The target is NADH-quinone oxidoreductase subunit F from Pseudomonadota: MNVFIHRGAGAYICGEESAQIESIEGRKGMPRLKPPFPAAVGLYGSPTTVNNVETIAVVGDILRRGSGWFSSLGIPNNTGTKVFCISGHVNNPCNVEEELGIPMRELIEKYAGGVIGGWDNLLAVIPGGSSVPMLPKHICDDITMDFDSLRAAKSGLGTAGLIVMDKSTDLIEAIERISSFYMHESCGQCSPCREGTGWMWRMMRKMLDGTAEESEIDKLLDVASQIEGHTICALADAAVWPIQGLFRHFRSVVEERLRNSKAQRLA

The starting binder is a 117-residue nanobody: EVQLVESGGGLVQPGGSLTLSCAASGFSVRGELVAWYRQAPGKKRELVAFIIGGDIEVYMDSVKGRFTISRDNAKNSVYLQMNSLRAEDTAVYYCAAHDSERGEDSWGQGTLVTVSS

A model of the two together, with the target as the first chain:
Amino acid sequence: MNVFIHRGAGAYICGEESAQIESIEGRKGMPRLKPPFPAAVGLYGSPTTVNNVETIAVVGDILRRGSGWFSSLGIPNNTGTKVFCISGHVNNPCNVEEELGIPMRELIEKYAGGVIGGWDNLLAVIPGGSSVPMLPKHICDDITMDFDSLRAAKSGLGTAGLIVMDKSTDLIEAIERISSFYMHESCGQCSPCREGTGWMWRMMRKMLDGTAEESEIDKLLDVASQIEGHTICALADAAVWPIQGLFRHFRSVVEERLRNSKAQRLA
Amino acid sequence: EVQLVESGGGLVQPGGSLTLSCAASGFSVRGELVAWYRQAPGKKRELVAFIIGGDIEVYMDSVKGRFTISRDNAKNSVYLQMNSLRAEDTAVYYCAAHDSERGEDSWGQGTLVTVSS
């Protein structure tokens, strides 16, 4: 078996399987139209299987120790381990491998030194990288880091990249920055993604600076719901979900921002 | 064969009105993102407005309050009602639609709108 390491140019969309193949072949990492699928015509025209690197990394240990060992880790229906990347408002940012199903609070306190200012200073956590909706503190208090529990909370495990946000965080600014990222990472192939991510970001800027009308909140959410599921790849979905998370849990914060800003302009 | 045909352009005085039509064939516009763009001479093509889903309307600030986009699924057509026209609205107007089944956009050939005294 031959193993090669290829350095890519770092575009976010290259995590999509056909865009990754395009990047390796030296082209712009844009998702291919399907069919054909990579299993039939993939890397340099050959049949290609694409697997997550974290999946491949544990195969050797599974073969040596047996599948019973790996399935004994974690919790029922969410067995095995995951690498959790813990960052943001924690005392000791770190990467740690742990069993699926570890309580979020335990993960943060045991490995990352806890939230800056203590657990009571926690505002919200994005548990699975920038593409998943944030969770407010009261859900974070008891939630476990597994696929099923996070999905039931209308979020996700995703890449297990925890972004911990204490009460000093401007959540509107955080989501505006995430919206800017997805707009810039759009490949531009289809108009729901291209035009939708741009418009959603401009609306989030208006929410941040307080110039949006309160009625524009529902319009933003309506457009976001119509973009979801209408693209070649999942990037537009990833742009929508953080916005949905903000308004699901912190709509009153946005409403107060808009009301206070309007009152100051009229004063 | 997917085809978008714009019509309704012409010469109009400042403050006047025009209705542009975009008739689609070869696919259904129902629920799809259908957009109007415009391109003035020597300028980049710019988004004007789009309609998506159950007729959610989005407008760029330059046309908000003056233009109205609408969709008639029975006629497989999208319209742009342009009111209070200004000289800076002079451009070739293009209809574009996303075909979610094919994962690609289709474009019309454009219709010229001239706003002049």
């Amino acid at each position: 078996m031959n193993v090669f390491i290829h350095r890519g140019a770092g575009a976010y969309i290259c995590g999509e399987e056909s865009a990754q193949i395009e990047s390796i072949e030296g082209r712009k990492g844009m998702p291919r139209l399907k069919p054909p699928f990579p299993a039939a015509v993939g890397l340099y025209g050959s049949p290609t299987t694409v697997n997550n690197v974290e999946t491949i990394a544990v195969v050797g240990d599974i073969l040596r120790r047996g599948s019973g060992w790996f399935s004994s880790l974690g919790i029922p229906n969410n067995t095995g381990t995951k690498v959790f990347c813990i960052s943001g408002h924690v005392n000791n940012p770190c990467n740690v491998e742990e069993e699926l199903g570890i309580p979020m609070r335990e993960l943060i306190e045991k490995y990352a030194g806890g939230v800056i200012g203590g657990w009571d200073n926690l505002l919200a956590v994005i548990p699975g990288g920038s593409s998943v909706p944030m969770l407010p503190k009261h859900i974070c208090d008891d939630i476990t880091m597994d696929f099923d529990s996070l999905r039931a909370a209308k979020s996700g495990l995703g890449t297990a990249g925890l972004i911990v946000m204490d009460k000093s965080t401007d959540l509107i600014e955080a989501i505006e920055r995430i919206s800017s990222f997805y707009m810039h990472e759009s490949c531009g192939q289809c108009s729901p993604c291209r035009e939708g991510t741009g418009w959603m970001w401009r609306m989030m800027r208006k929410m941040l600076d307080g110039t949006a009308e309160e009625s524009e909140i529902d319009k933003l959410l309506d457009v976001a719901s119509q973009i979801e599921g209408h693209t070649i790849c999942a990037l537009a979905d990833a742009a929508v979900w953080p916005i949905q998370g903000l308004f699901r849990h912190f709509r009153s914060v946005v409403e107060e921002r808009l009301r206070n800003s309007k009152a100051q302009r009229l004063a | 064969e997917v085809q978008l045909v714009e019509s309704g352009g012409g010469l109009v005085q400042p403050g006047g009105s025009l209705t542009l039509s975009c008739a689609a064939s070869g696919f259904s516009v129902r629920g799809e993102l259908v957009a109007w763009y415009r391109q003035a001479p020597g300028k980049k093509r710019e988004l004007v407005a789009f309609i998506i889903g159950g007729d959610i309307e989005v407008y760029m600030d330059s046309v908000k309050g003056r233009f109205t986009i609408s969709r008639d699924n029975a006629k497989n057509s999208v319209y742009l009602q342009m009111n209070s026209l200004r000289a800076e609205d002079t451009a070739v107007y293009y209809c574009a639609a996303h075909d979610s089944e094919r994962g690609e956009d289709s474009w019309g050939q454009g219709t010229l709108v001239t706003v002049s005294s």

The target site includes Cys190, Ser191, Pro192, Arg194, Glu195 and Trp199, a helical stretch bearing Lys219, Asp222, Val223 and Gln226, and loop residues such as Leu33, His230 and Ile232. Numbering runs sequentially along each chain, with no antibody scheme. All structures and binding changes here are computational predictions, not observations.

Each trial is compared with the baseline, the best design so far. We begin with a nanobody that cannot be placed reliably on the target.

## Trial 1

Problem: What happens to predicted affinity when F50E/G53Q/D105L is introduced into the binder?

Solution: It falls. CDR2 trades an aromatic ring for an acid and a glycine for an amide, while CDR3 loses a charge. Neither design has a dependable pose, so contacts cannot explain the loss.

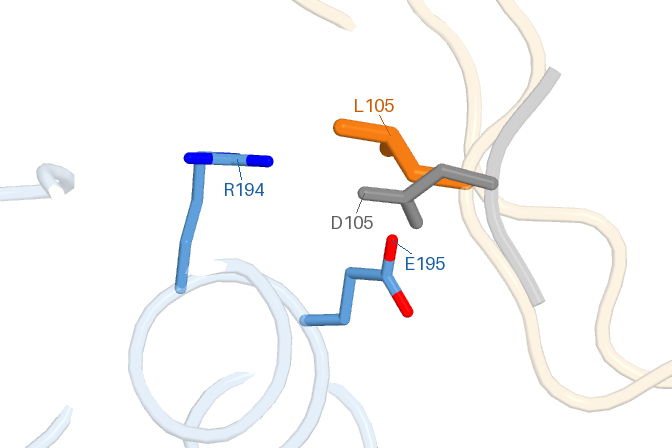
D105L near target Arg194 and Glu195, with the old binder laid onto the new pose (old side chain gray, new orange, target residues blue). Each close-up shows one of several predicted models, with close polar atoms joined by dashes; some don't hold up in repeat predictions, and the text doesn't count them.

## Trial 2

Problem: In which direction does computed affinity move with I52L?

Solution: Downward. This CDR2 side chain keeps its size and greasiness but branches differently. Shape may therefore matter here, although the placement remains uncertain.

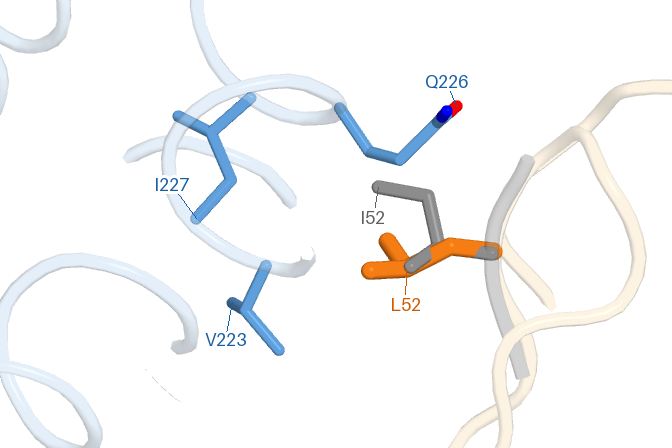
I52L with target Val223, Gln226 and Ile227.

## Trial 3

Problem: Does L33H/H98T/R102M weaken or strengthen the modelled association?

Solution: It weakens it. CDR1 gains a polar ring, while CDR3 loses a ring and a positive charge. Without a trustworthy pose, we cannot trace their effects.

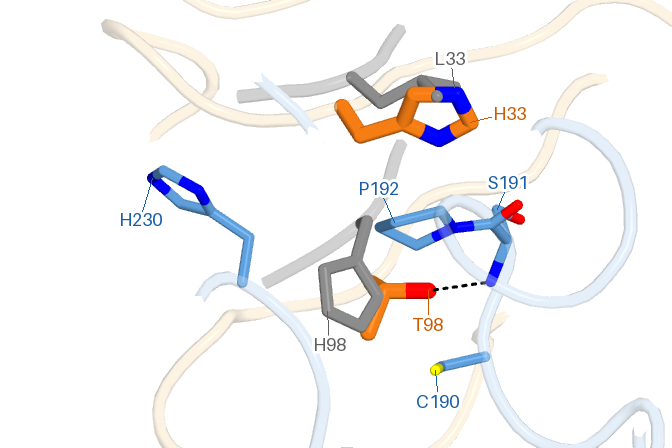
H98T and L33H with target Cys190, Ser191, Pro192 and His230.

## Trial 4

Problem: Is I52N/I56Y/G103F expected to bind better or worse than the baseline?

Solution: Worse. The CDR2 isoleucines give way to an amide and a phenol, and CDR3 gains bulk. The binder still finds no convincing position, and the blame cannot be divided.

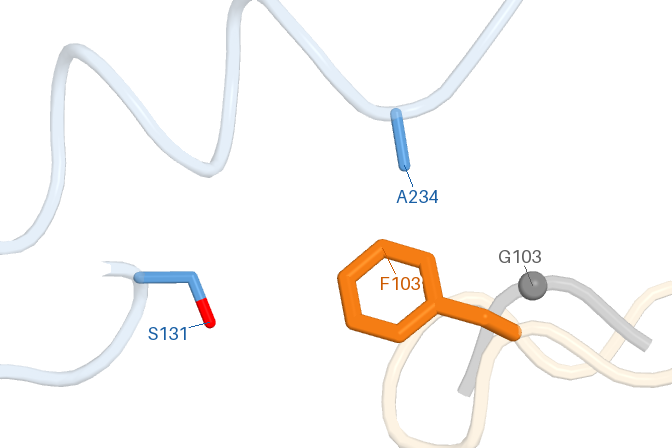
G103F near target Ser131 and Ala234, with the old binder laid onto the new pose.

## Trial 5

Problem: Could you say whether G53D is favourable for predicted binding?

Solution: It is unfavourable. Aspartate adds charge to CDR2 and restricts a backbone that glycine leaves flexible. Either could cost something, but the pose is too doubtful to tell.

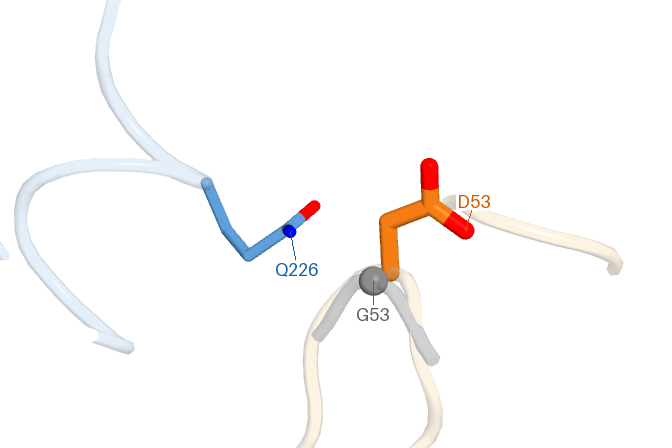
G53D with target Gln226.

## Trial 6

Problem: What happens to computed affinity with I56Y alone?

Solution: It drops. Even without its companions from trial 4, tyrosine is a liability. Perhaps the ring is too bulky for this CDR2 position, though no reliable contacts confirm that.

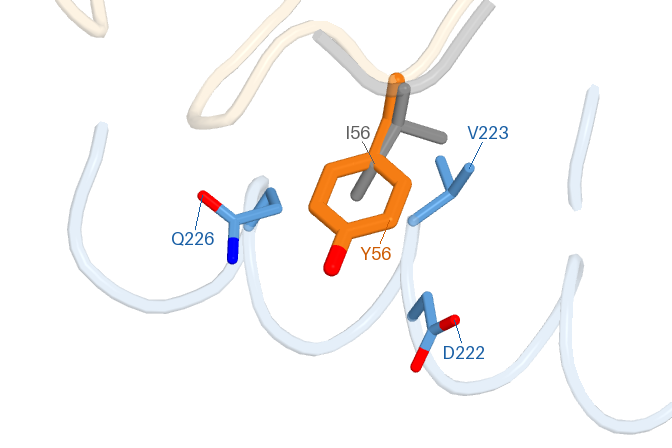
I56Y with target Asp222, Val223 and Gln226.

## Trial 7

Problem: Which way does predicted affinity move with G103D?

Solution: Down. Like trial 4, this puts a side chain on a CDR3 glycine. The loop may need its freedom, but the binding geometry remains unresolved.

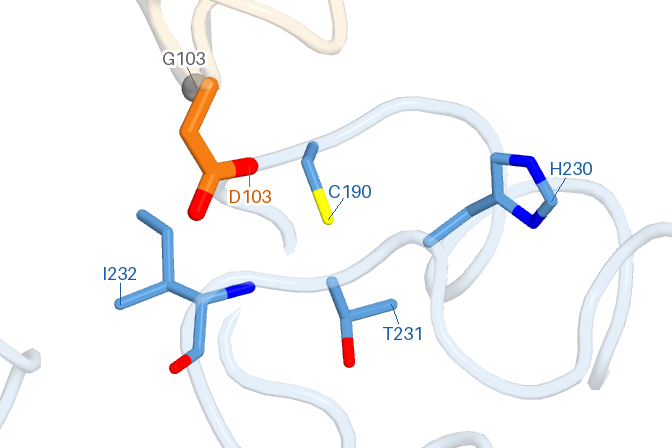
G103D with target Cys190, His230, Thr231 and Ile232.

## Trial 8

Problem: Does L33K/G53L strengthen or weaken the modelled association?

Solution: It weakens it. CDR1 gains a positive charge and CDR2 a hydrophobic side chain, with no credible pose to interpret. The starting design remains the baseline.

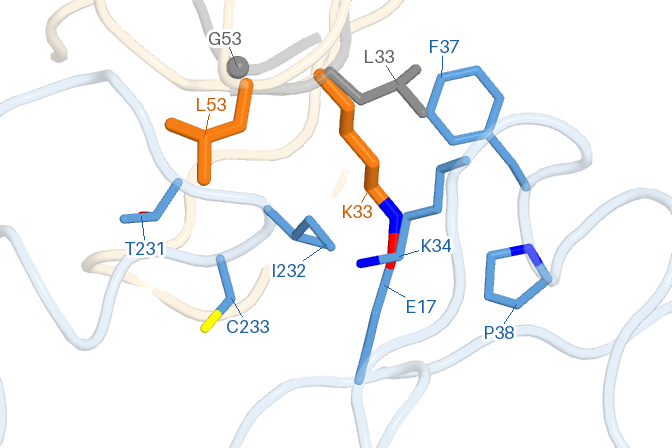
L33K and G53L near target Glu17, Lys34, Phe37 and Ile232, with the old binder laid onto the new pose.

## Trial 9

Problem: Is L33F/H98Y predicted to bind better or worse than the baseline?

Solution: Far better, and a defined pose emerges. The binder's Phe33 in CDR1 rests against target Ser191, Pro192 and Glu195, while its Tyr98 in CDR3 meets target Cys190 and Pro192. Aromatic faces pair well with proline rings, so enclosing Pro192 plausibly anchors the nanobody. This trial alone cannot apportion the credit, and both mutations carry forward.

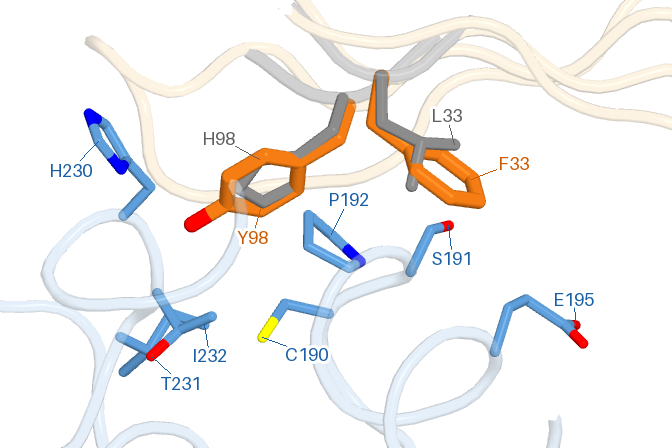
H98Y and L33F with target residues including Cys190, Ser191, Pro192 and Glu195.

## Trial 10

Problem: Would you call V29L/R30G/I56V favourable for computed binding?

Solution: Yes, it is favourable. The binder's Ile56 lies against target Asp222 and Gln226; the smaller valine keeps these neighbours and adds Val223, suggesting a snugger fit to the helix. CDR1 positions 29 and 30 make no lasting target contact before or after, yet they could contribute through loop shape. All three mutations join the baseline.

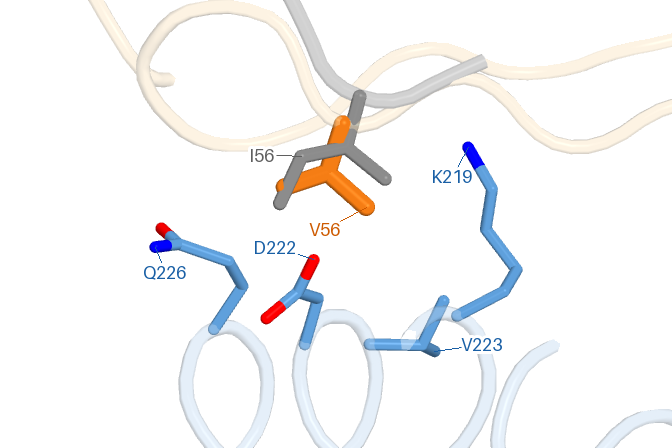
I56V with target Lys219, Asp222, Val223 and Gln226.

## Trial 11

Problem: What happens to predicted affinity when S28T is introduced?

Solution: It holds about steady. Neither serine nor threonine at this CDR1 position consistently reaches the target, so the extra methyl group apparently has little to do. The baseline keeps Ser28.

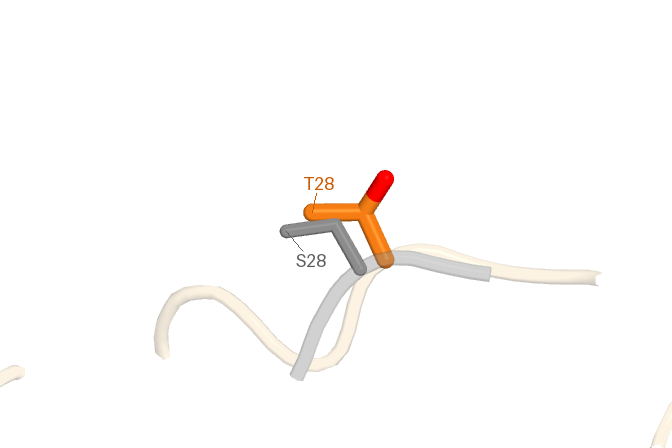
S28T, with no target residue close enough to draw.

## Trial 12

Problem: In which direction does modelled affinity move with F50W/Y98F/D105S?

Solution: Sharply downward. The binder's Asp105 hydrogen-bonds to target Ser191 and forms a salt bridge with Arg194, whereas serine loses both and merely brushes Ser191. The binder's Phe50 sits against target Val223, but the larger tryptophan only grazes Glu195, Gly196, Trp199 and Val223. Phenylalanine at 98 preserves tyrosine's contacts with target Cys190 and Pro192. The lost polar bonds and looser packing are thus the likelier causes, though no mutation is isolated.

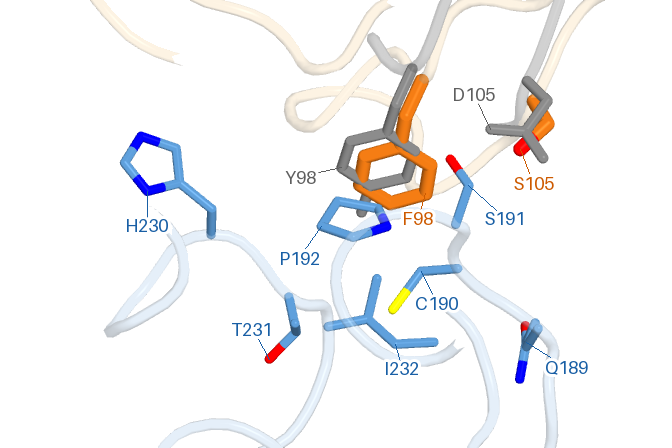
Y98F and D105S with target residues including Cys190, Ser191 and Pro192.

## Trial 13

Problem: Does the reversion F33L weaken or strengthen the predicted association?

Solution: Neither, to any clear degree. Leucine still contacts target Ser191 and Pro192, and although it lets go of Glu195, the binder's Phe50 takes up that contact. This suggests that H98Y supplies most of the gain in trial 9, bearing in mind that the background has since changed. Phe33 stays.

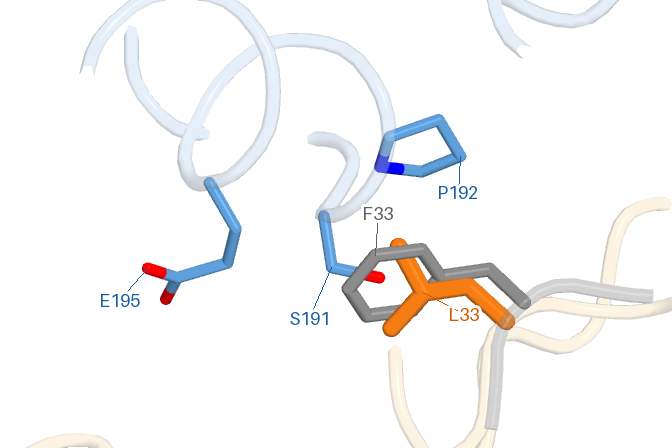
F33L with target Ser191, Pro192 and Glu195.

## Trial 14

Problem: Is G103V expected to bind better or worse than the baseline?

Solution: Worse. Glycine only skims the target's Leu33 and Ile232, while valine settles against both, so the contacts do not explain the loss. Together with the earlier aspartate and phenylalanine variants, this suggests that CDR3 needs glycine's backbone freedom more than extra packing.

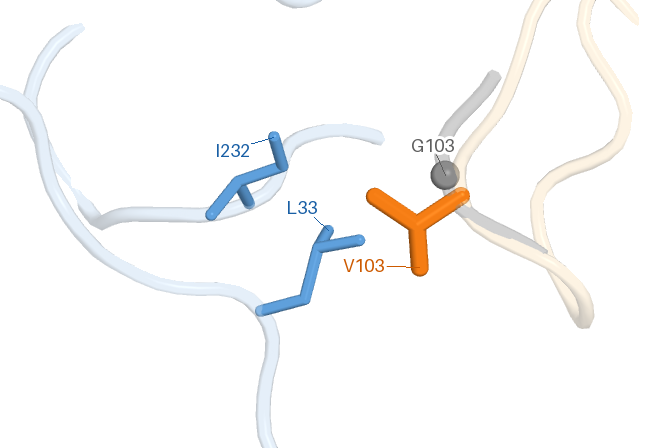
G103V with target Leu33 and Ile232.

## Trial 15

Problem: Is Y98A a favourable change for modelled binding?

Solution: No, it is unfavourable. Alanine still touches target Pro192 but no longer reaches Cys190. A methyl group probably cannot cover the surface that the ring does, which supports our reading of Tyr98 as an anchor.

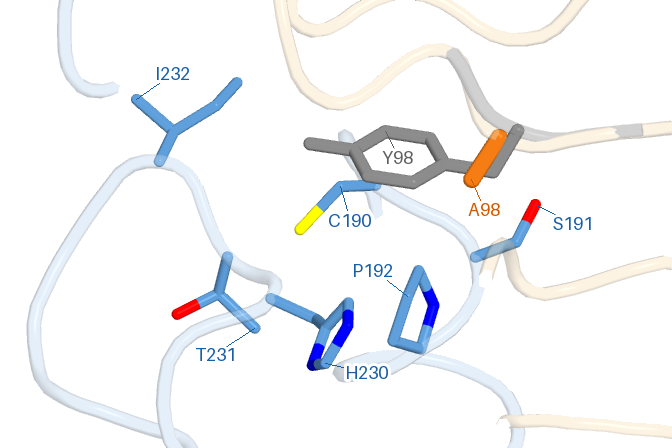
Y98A with target residues including Cys190, Pro192 and His230.

## Trial 16

Problem: What happens to computed affinity with G53T/D105N?

Solution: It falls. The binder's Asn105 hydrogen-bonds to target Ser191 and to the backbone of Gln189 and Ser191, but loses the salt bridge to Arg194. Its Thr53 lightly touches target Gln226, as glycine does, and now His230, while its Val58 gains contact with target Val223. The new contacts may fail to repay the lost charge pairing, or replacing Gly53 may itself be costly.

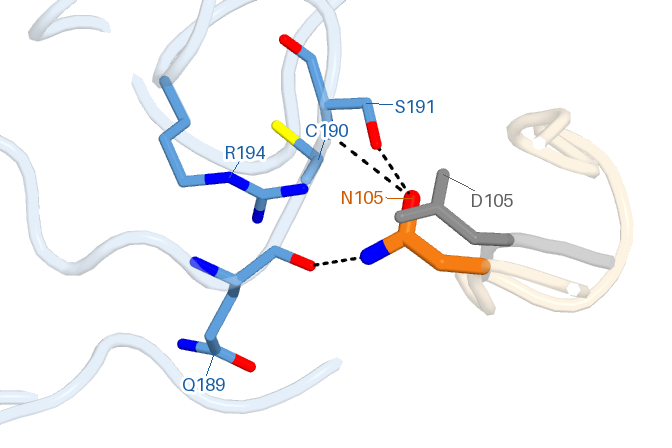
D105N with target Gln189, Cys190, Ser191 and Arg194.

## Trial 17

Problem: Which way does predicted affinity move with E32N?

Solution: Upward. Neither residue at this CDR1 position holds a stable contact with the target, so the interface offers no direct explanation. Removing a negative charge or altering the loop's preferred shape might help indirectly. The mutation is kept.

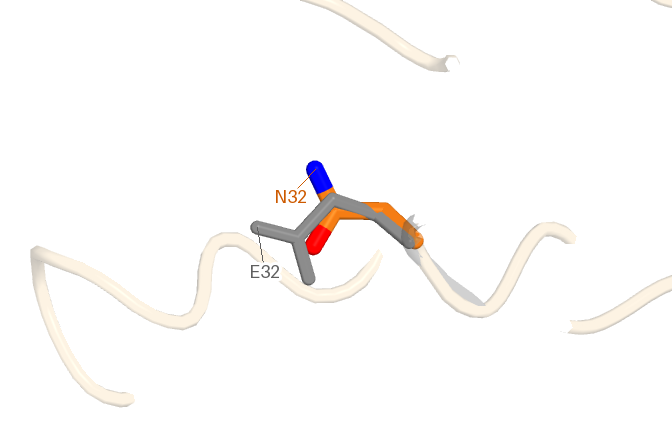
E32N, with no target residue close enough to draw.

## What the target asks of a binder

The best design carries V29L/R30G/E32N/L33F/I56V/H98Y: EVQLVESGGGLVQPGGSLTLSCAASGFSLGGNFVAWYRQAPGKKRELVAFIIGGDVEVYMDSVKGRFTISRDNAKNSVYLQMNSLRAEDTAVYYCAAYDSERGEDSWGQGTLVTVSS

It is predicted to bind far better than the start, with moderate confidence in its interface.

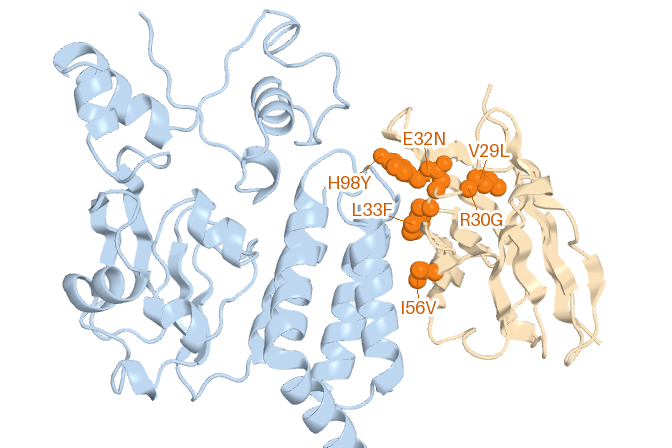
The final complex, with the target pale blue, the binder pale orange and side chains that differ from the start as orange spheres.

The predictions favour covering target Cys190 and Pro192 with an aromatic ring, tyrosine at binder position 98, beside a hydrophobic residue at 33, where phenylalanine and leucine serve about equally. They also favour aspartate at 105 to engage target Ser191 and Arg194, although its replacements all come with other mutations. From the binder's framework, Tyr37 hydrogen-bonds to target Arg194 and Glu195, and Leu47 leans on that same glutamate.

In CDR2, compact branched side chains appear to suit the target's helices: binder Ile52 meets Gln226, Val56 meets Asp222, and Val58 meets Trp199. The binder's Glu57 adds a backbone hydrogen bond with target Lys219, and its Lys64 pairs with target Glu216 despite the like charge of nearby Lys206. Away from direct contact, asparagine is preferred to glutamate at binder position 32.

The predictions argue against leucine at 52, tyrosine at 56 and removing the ring at 98, and more tentatively against tryptophan at 50 or a neutral residue at 105. They favour leaving glycine at 53 and 103, even where a larger residue would touch more of the target.